Designing a minibinder for a Methanosarcina flavodoxin domain

The target was a flavodoxin domain-containing protein from Methanosarcina, possibly just one domain of a larger chain.

Target sequence: MKKIKDLDIAIIAPSHGPIYKNPQRILEPYAKWTTGKTENKALIVYVSMWGSTKIMVRTIAETLLKEGIDVRIYDLEVANTGDIARELVDSRAVILGTPTVLAGMHPLALYGTYLVKALKPPAKYGVILGSFGWGGGALKQAGEILVPSKMEIVGTLQVKGKPREEDLNKVEEIGLELARKMKL

The starting binder had 65 residues, with three helices: SAGEIWLAQLRAMVRRMMRQGMSVDALIEIVRGMMELPGIAPENQPALRQQLRELEELQARIRAQ

Modelled complex:
């Protein structure tokens, strides 16, 4: 299993600029992880191929915001790894959204889940939201990857195709339960 | 097919990370880490191995310069 220091050297830099070749300076944002302190913040990272995952992400984000939780949302199609790593430093919850592609997570979501596992953030709670067209498998895969992280998985939901009203009600319920736990 | 889609999206991810300045050495470590993840679907391993081989070949060319 890769240590956070090794991964930070490898992941964060544009190729241009000496600051990104200095691993000690890259590691400074991660110092909070030794204390385990978290802020009242939820980090959402997601991939959405046809909109289904994005709808669920929007729903849980709105629920959490209404409950007074700071919410940070990153689309893995465009997000910078360094920004995600910085958010992981003090987020109390991590929410992963992914479609199922070839019996598992989209490659970008698999990478996002790998980051959470490899960086060993202080986050206490997790949520997994998935979509599928034919066969589901992303939630099982993400859950198995995250078991060593010791996060409590507060809820999971997998929907076929576009979320219906009842699916979004379940997403809201997961968001409310997550917010309740984060306030403890 | 779903396999071709998965590989194409993996390649696009790797290419984007290189454009954002991630080194070939870093990408090798990331792809190896992803291959070692518990619960990874066996169907995903051929694409990951192919990407790893391509990155290792690129690494060798860079180091030979």
């Amino acid at each position: 299993m890769k240590k956070i220091k090794d991964l930070d050297i490898a992941i964060i830099a544009p190729s241009h600029g000496p600051i990104y070749k200095n691993p000690q300076r890259i590691l400074e944002p991660y110092a909070k992880w030794t204390t385990g302190k978290t802020e009242n913040k939820a980090l959402i990272v997601y991939v959405s191929m046809w909109g289904s995952t994005k709808i669920m992400v929007r729903t849980i984000a709105e629920t959490l915001l209404k409950e007074g939780i700071d919410v940070r949302i990153y689309d893995l199609e465009v997000a910078n790894t360094g920004d995600i790593a910085r958010e992981l430093v003090d987020s109390r919850a991590v929410i992963l959204g992914t479609p199922t592609v070839l019996a598992g997570m989209h490659p970008l979501a698999l990478y996002g889940t790998y980051l959470v596992k490899a960086l060993k953030p202080p986050a206490k709670y997790g949520v997994i939201l998935g979509s599928f067209g034919w066969g589901g498998g992303a939630l099982k895969q993400a859950g198995e990857i995250l078991v060593p992280s010791k996060m409590e998985i507060v809820g999971t939901l997998q929907v076929k195709g576009k979320p219906r009203e009842e699916d979004l009600n379940k997403v809201e319920e997961i968001g409310l339960e997550l917010a309740r736990k984060m306030k403890l | 097919s779903a396999g071709e889609i998965w590989l194409a999206q993996l390649r696009a991810m790797v290419r984007r990370m290189m454009r954002q300045g991630m080194s070939v050495d870093a990408l090798i470590e990331i792809v190896r880490g992803m291959m070692e993840l518990p619960g990874i679907a066996p169907e995903n391993q051929p694409a990951l191995r192919q990407q790893l081989r391509e990155l290792e070949e690129l690494q060798a060319r860079i180091r030979a310069q």

The site centred on target P107, L108, L110, Y111 and Y114, a largely hydrophobic stretch of helix, flanked by the loops around E77 and L102. Binder helices 1 and 2 lay against it, along with the loop leading into helix 3. Every structure here, and every effect on binding, came from computation rather than experiment. Each round mutated the best design so far, which we will call the parent.

Round 1. Q9P with A26G rendered the binder more potent in the prediction. In helix 1, Q9 had hydrogen-bonded to target H106 and touched P107; proline gave up the bond but rested on H106, P107 and L108. In helix 2, glycine lost alanine's contact with target A10. The pose shifted, bringing binder P38 and G39 to the target's Q141–I145 helix. Either mutation could have been responsible, and both entered the new parent.

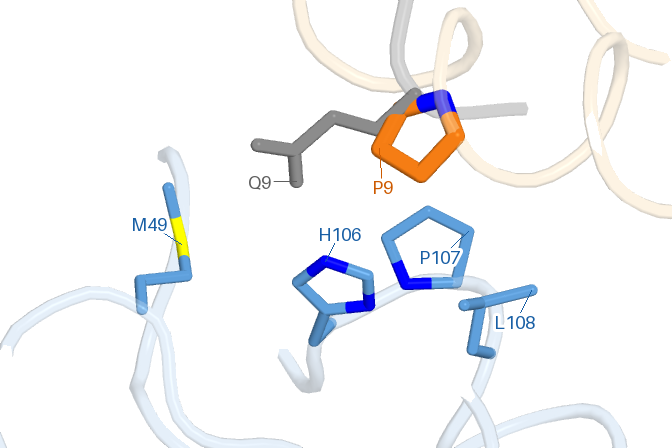
Q9P beside target H106, P107 and L108, with the old side chain gray, the new one orange and target residues blue, as in all the close-ups. Throughout, dashed lines are the polar contacts of just the one model drawn; the text follows the consensus of the predictions, so the two can differ.

Round 2. With L37R and I40L, both in the loop after helix 2, engagement with the target likely faded. L37 had nestled among target L110, Y114, K117 and I145. The binder took a different pose, with arginine hydrogen-bonding to the backbone of target V101 and M105, and residue 40 moving from target L110 to L102. A charge probably suited the leucine's greasy niche poorly. The parent stayed.

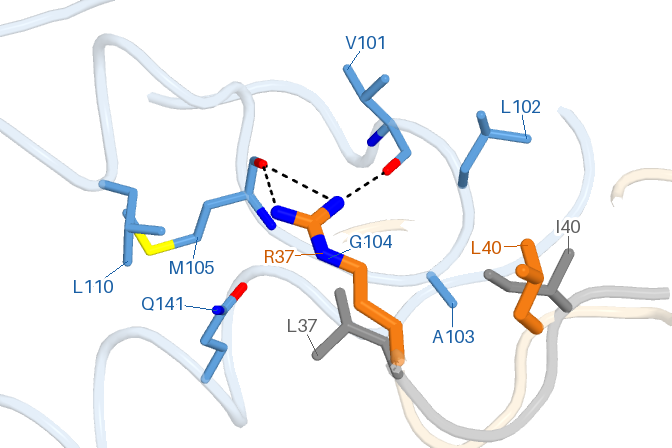
L37R and I40L near target V101–M105 and L110, with the old binder laid onto the new pose.

Round 3. We come to a single mutation in helix 1, R16M. The predicted outcome for binding was a steep decline. Arginine had hydrogen-bonded to the backbone of target L76, E77 and A79, whereas methionine merely leaned on E77 in a shifted pose. Methionine has no side-chain donor to offer backbone carbonyls, which probably explains the loss. R16 was kept.

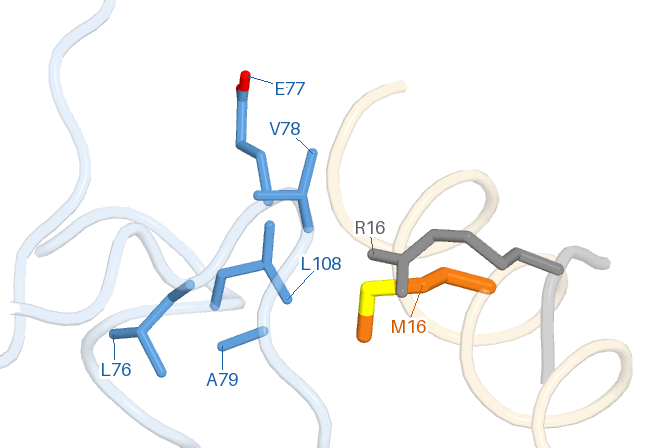
R16M beside target L76, E77, V78 and A79.

Round 4. The binder with L37M and P38H was expected to bind far less avidly than the parent. Methionine kept the leucine's partners, but the pose moved. P38 had rested on target E144 and I145, with a backbone hydrogen bond to Q141; histidine lost the bond and only grazed the other two. Proline's rigidity may have held this loop in place, though the mutations were not separated. Both were dropped.

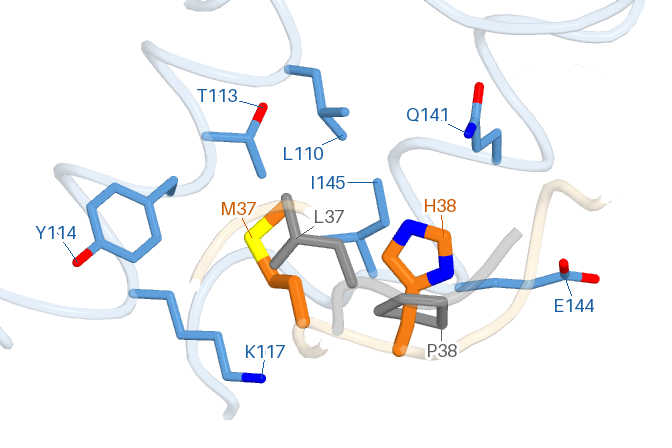
L37M and P38H among target L110, Y114, K117, Q141, E144 and I145.

Round 5. If D25E and I30L were made in helix 2, binding would probably be badly compromised. Residue 25 had no lasting target contact in either form, and leucine met target Y111 and Y114 just as isoleucine had. The pose shifted, but the contacts did not explain so large a loss. The parent stood.

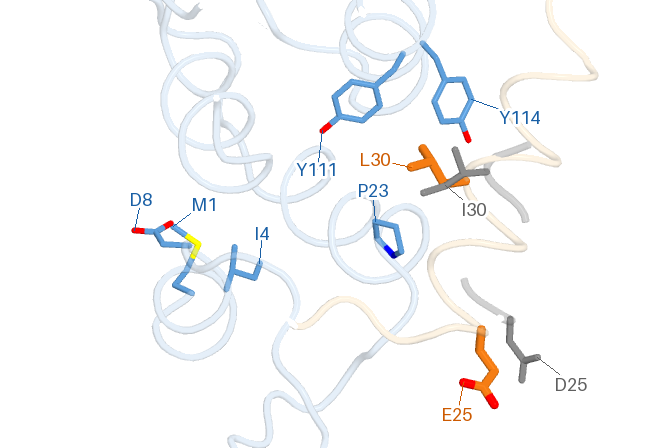
I30L and D25E, with target residues including Y111 and Y114.

Round 6. L10M, in helix 1, made the binder less potent in the model. Leucine had only brushed target P107 and L108; methionine settled against P107 as the pose shifted. Closer contact thus brought no benefit, perhaps because leucine's shape seated the helix better. L10 remained.

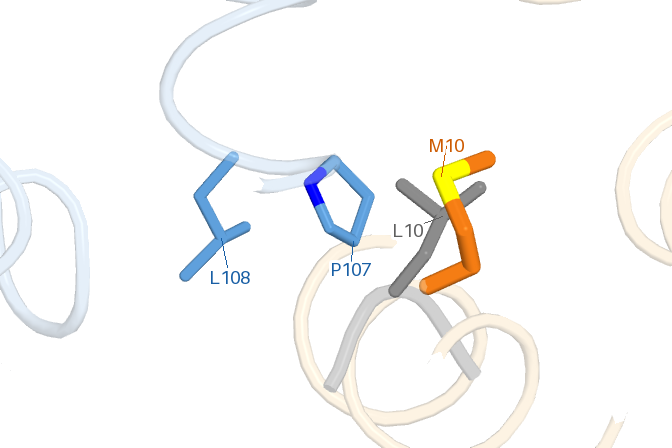
L10M beside target P107 and L108.

Round 7. The A41P variant's engagement with the target likely intensified. Alanine, in the loop before helix 3, had hardly reached target L102. Proline lay against target A103 and G104, and binder N44 gained a hydrogen bond to the L102 backbone. Binder P38, G39 and I40 gave up some contacts, but a stiffer loop, fitted to those small target residues, plausibly outweighed that. This became the parent.

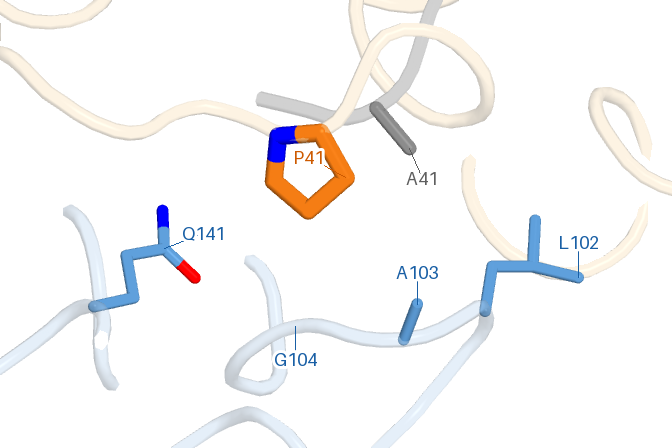
A41P beside target L102, A103 and G104.

Round 8. Next came L10A and G39S. The computed outcome was a sharp decline in binding. In the loop, serine turned glycine's glancing contact into hydrogen bonds with target E144. But alanine scarcely reached target P107, where leucine had rested, and binder L37 let go of target L110 and K117. The new polar bonds apparently could not pay for the lost hydrophobic contact. Neither mutation was kept.

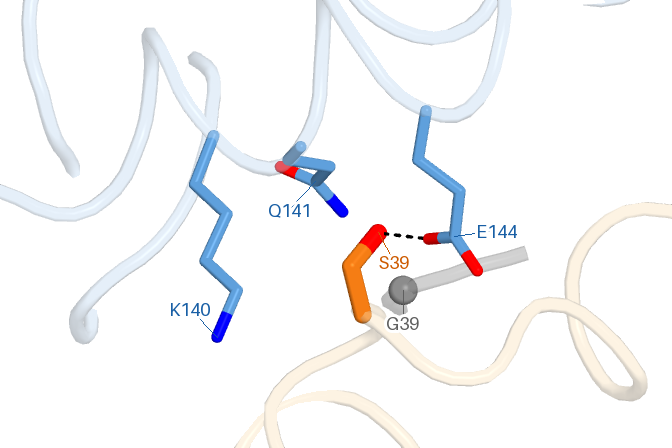
G39S near target K140, Q141 and E144.

Round 9. Carrying I30L and G39D, the binder was predicted to bind much less avidly than the parent. Residue 30 held on to target Y111 but lost Y114. Aspartate put a negative charge beside target E144, which glycine had only skimmed. Repulsion and a poorer fit on the tyrosines could both have contributed. The parent was retained.

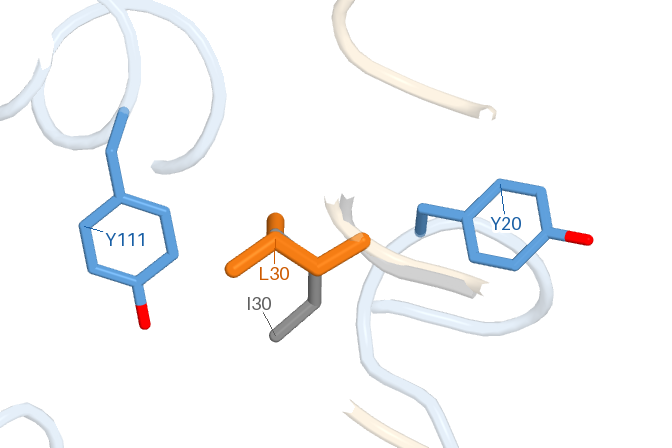
I30L with target Y20 and Y111, the old binder laid onto the new pose.

Round 10. Were R16L and I30L introduced, binding would probably be compromised. Leucine at 16 could not replace arginine's hydrogen bonds to the backbone of target L76 and E77. In the shifted pose, residue 30 again lost target Y114, and binder M34 left both Y111 and Y114. Binder Q20 found hydrogen bonds to target A79 and T81, perhaps softening the loss. The pair was discarded.

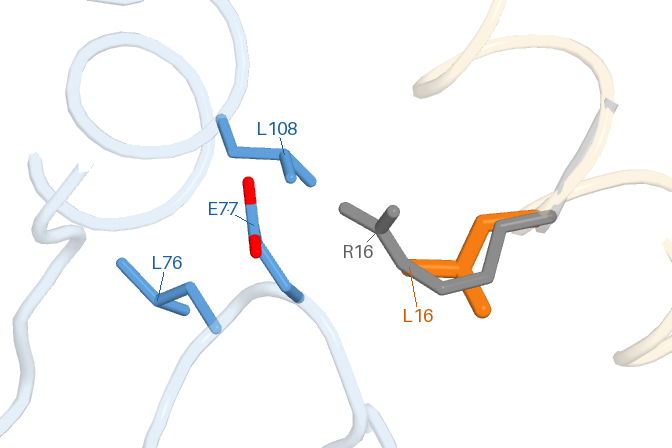
R16L near target L76, E77 and L108, with the old binder laid onto the new pose.

Round 11. L10E with G21H left the binder far less potent by prediction, with no reliable pose to inspect. L10 had sat on target P107, an unwelcoming place for a charge. G21, in the turn after helix 1, had just brushed target Y20 and K21, and that turn may have needed glycine's flexibility. Both explanations were tentative, and the parent stayed.

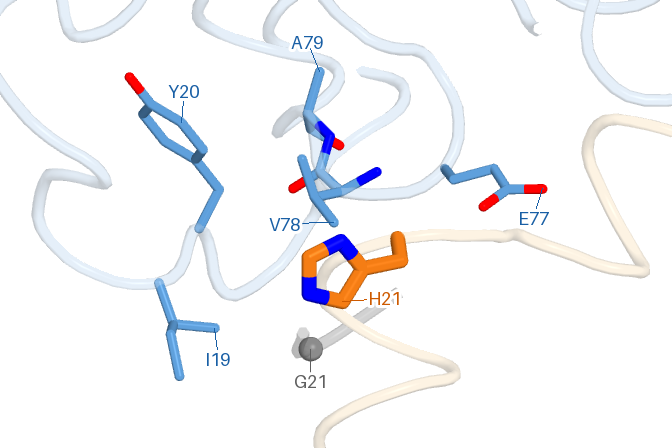
G21H near target I19, Y20 and E77–A79, with the variant laid onto the earlier design's pose.

Round 12. For the Q20N and I40V variant, engagement likely weakened. At the end of helix 1, the shorter asparagine lost glutamine's faint contact with target N80. Valine sat more firmly on target L110 than isoleucine had, but binder N44 lost its bond to the L102 backbone, suggesting a disturbed loop. Neither was carried forward.

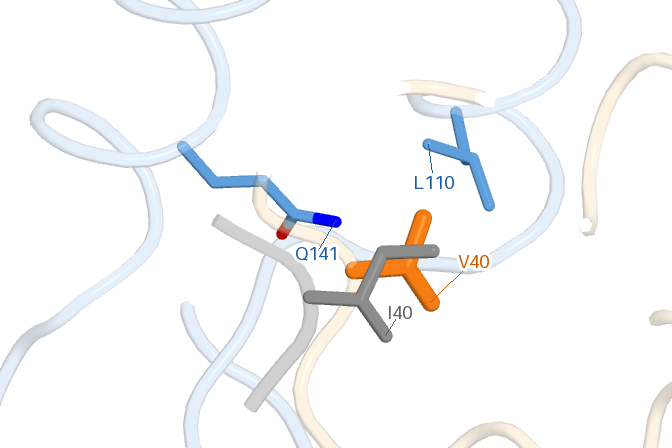
I40V beside target L110 and Q141.

Round 13. The mutations were G33Y in helix 2 and L48V in helix 3. The modelled result was a large decline in binding, and the binder could not be placed with confidence. G33 had lightly touched target Y114, and L48 had done the same with L110. Tyrosine may have been too bulky there, or valine may have weakened the binder's helix. Both were set aside.

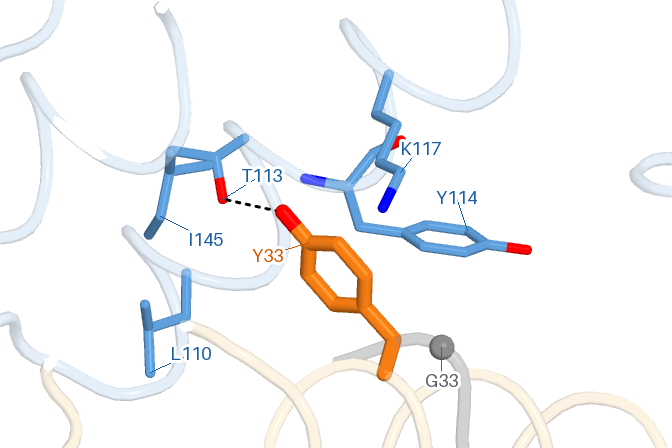
G33Y near target L110, T113, Y114, K117 and I145.

Round 14. With P38E and E43Y, the binder was expected to bind less avidly than the parent. Glutamate lost proline's hold on target I145 and came near the acidic E144. In helix 3, tyrosine turned a marginal contact with target L102 into a real one, but binder N44 lost its hydrogen bond there. Once more, losing P38 may have unsettled the loop. The parent remained.

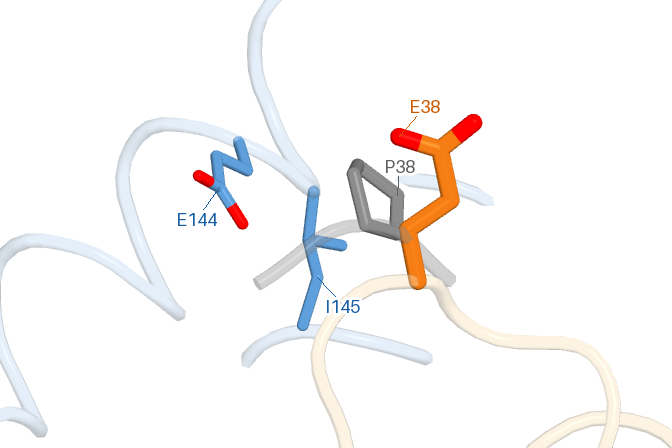
P38E beside target E144 and I145.

Round 15. If Q20N and M22Q were made, binding would probably be about the same. Residue 20 again lost its slight contact with target N80, and residue 22, in the following turn, had no steady partner before or after. This hinted that I40V had been the costlier mutation in round 12. With nothing gained, the parent was kept.

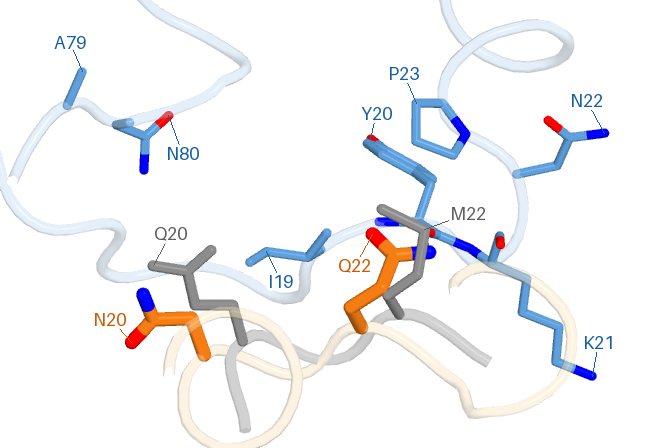
M22Q and Q20N near target I19–P23, A79 and N80.

Round 16. R16L with P41Q rendered the binder much less potent in the calculation. Leucine touched target E77 but lacked arginine's hydrogen bonds to the backbone. Glutamine kept target A103 and lost G104, while binder N44 no longer bonded to L102. Two separate footholds seemed to have weakened at once, and both mutations were dropped.

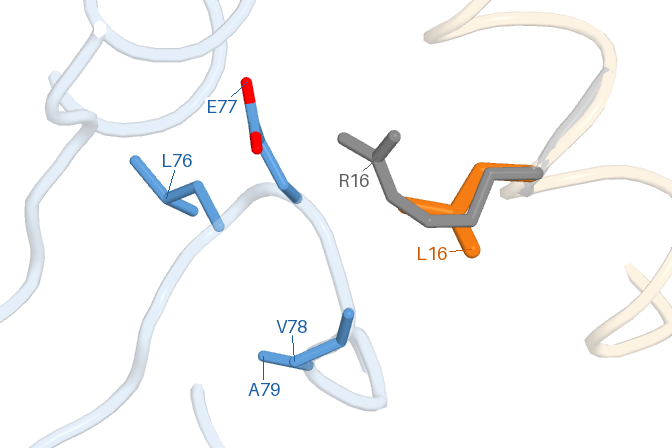
R16L near target L76–A79, with the old binder laid onto the new pose.

Round 17. With R32K in helix 2 and P46A in helix 3, engagement likely strengthened. Neither position held a steady target contact, before or after, although binder I40 regained its place on target L110. Alanine favors helices more than proline does, so the effect may have been indirect, but the contacts could not settle it. Both went into the new parent.

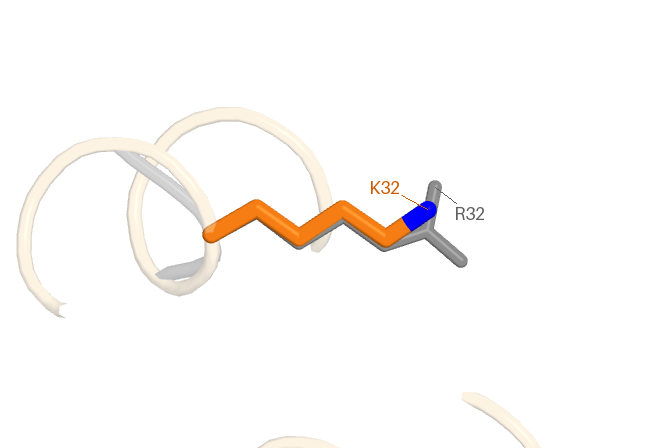
R32K, with the old binder laid onto the new pose and no target residue close enough to draw.

Round 18. Here the mutations were W6I and S23I. Predicted binding fell steeply, and no dependable pose emerged. In helix 1, W6 had covered target V101, P107 and L110 and hydrogen-bonded to the M105 backbone; isoleucine has neither the broad ring nor its NH. Loop residue S23 had only grazed target Y20. Losing tryptophan was the likelier cause, though it was not tested alone. The parent stood.

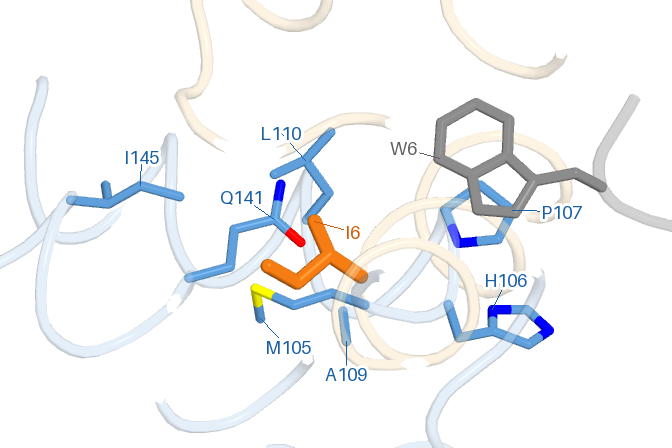
W6I near target M105, H106, P107 and L110, with the variant laid onto the earlier design's pose.

The best design overall came from round 17 and carried Q9P, A26G, R32K, A41P and P46A. Its predicted binding was far better than that of the start, and its modelled interface was confident.

Final sequence: SAGEIWLAPLRAMVRRMMRQGMSVDGLIEIVKGMMELPGIPPENQAALRQQLRELEELQARIRAQ

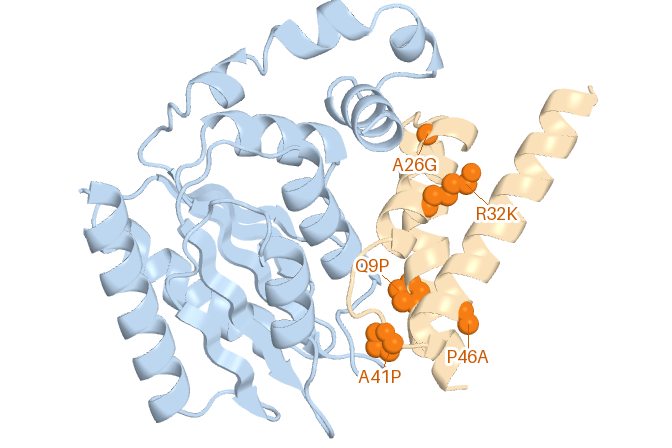
The final complex, with the target pale blue, the binder pale orange and side chains that differ from the start shown as orange spheres.

So what did this target want? The predictions favored a hydrophobic centre, with binder W6, P9 and L10 around target P107, and I30, M34 and L37 across the stretch from L110 to Y114. Binder M13 and M17 also covered target Y111, but were never varied. Shape seemed to matter as well as greasiness: methionine did not substitute for L10, and every variant with leucine for I30 fared worse, though always alongside another mutation.

At the edges, the predictions favored hydrogen bonds to the target's backbone, from binder R16 to the L76–A79 loop and from N44 to V101 and L102. They also favored prolines in the binder's loop, with P38 against target I145 and P41 against A103 and G104.

What they disfavored most clearly was a nonpolar replacement for R16. On the weaker evidence of paired mutations, they also argued against a smaller residue at binder position 6, a charge at 10 or 37, bulk at 33, and acidic side chains at 38 or 39, next to target E144.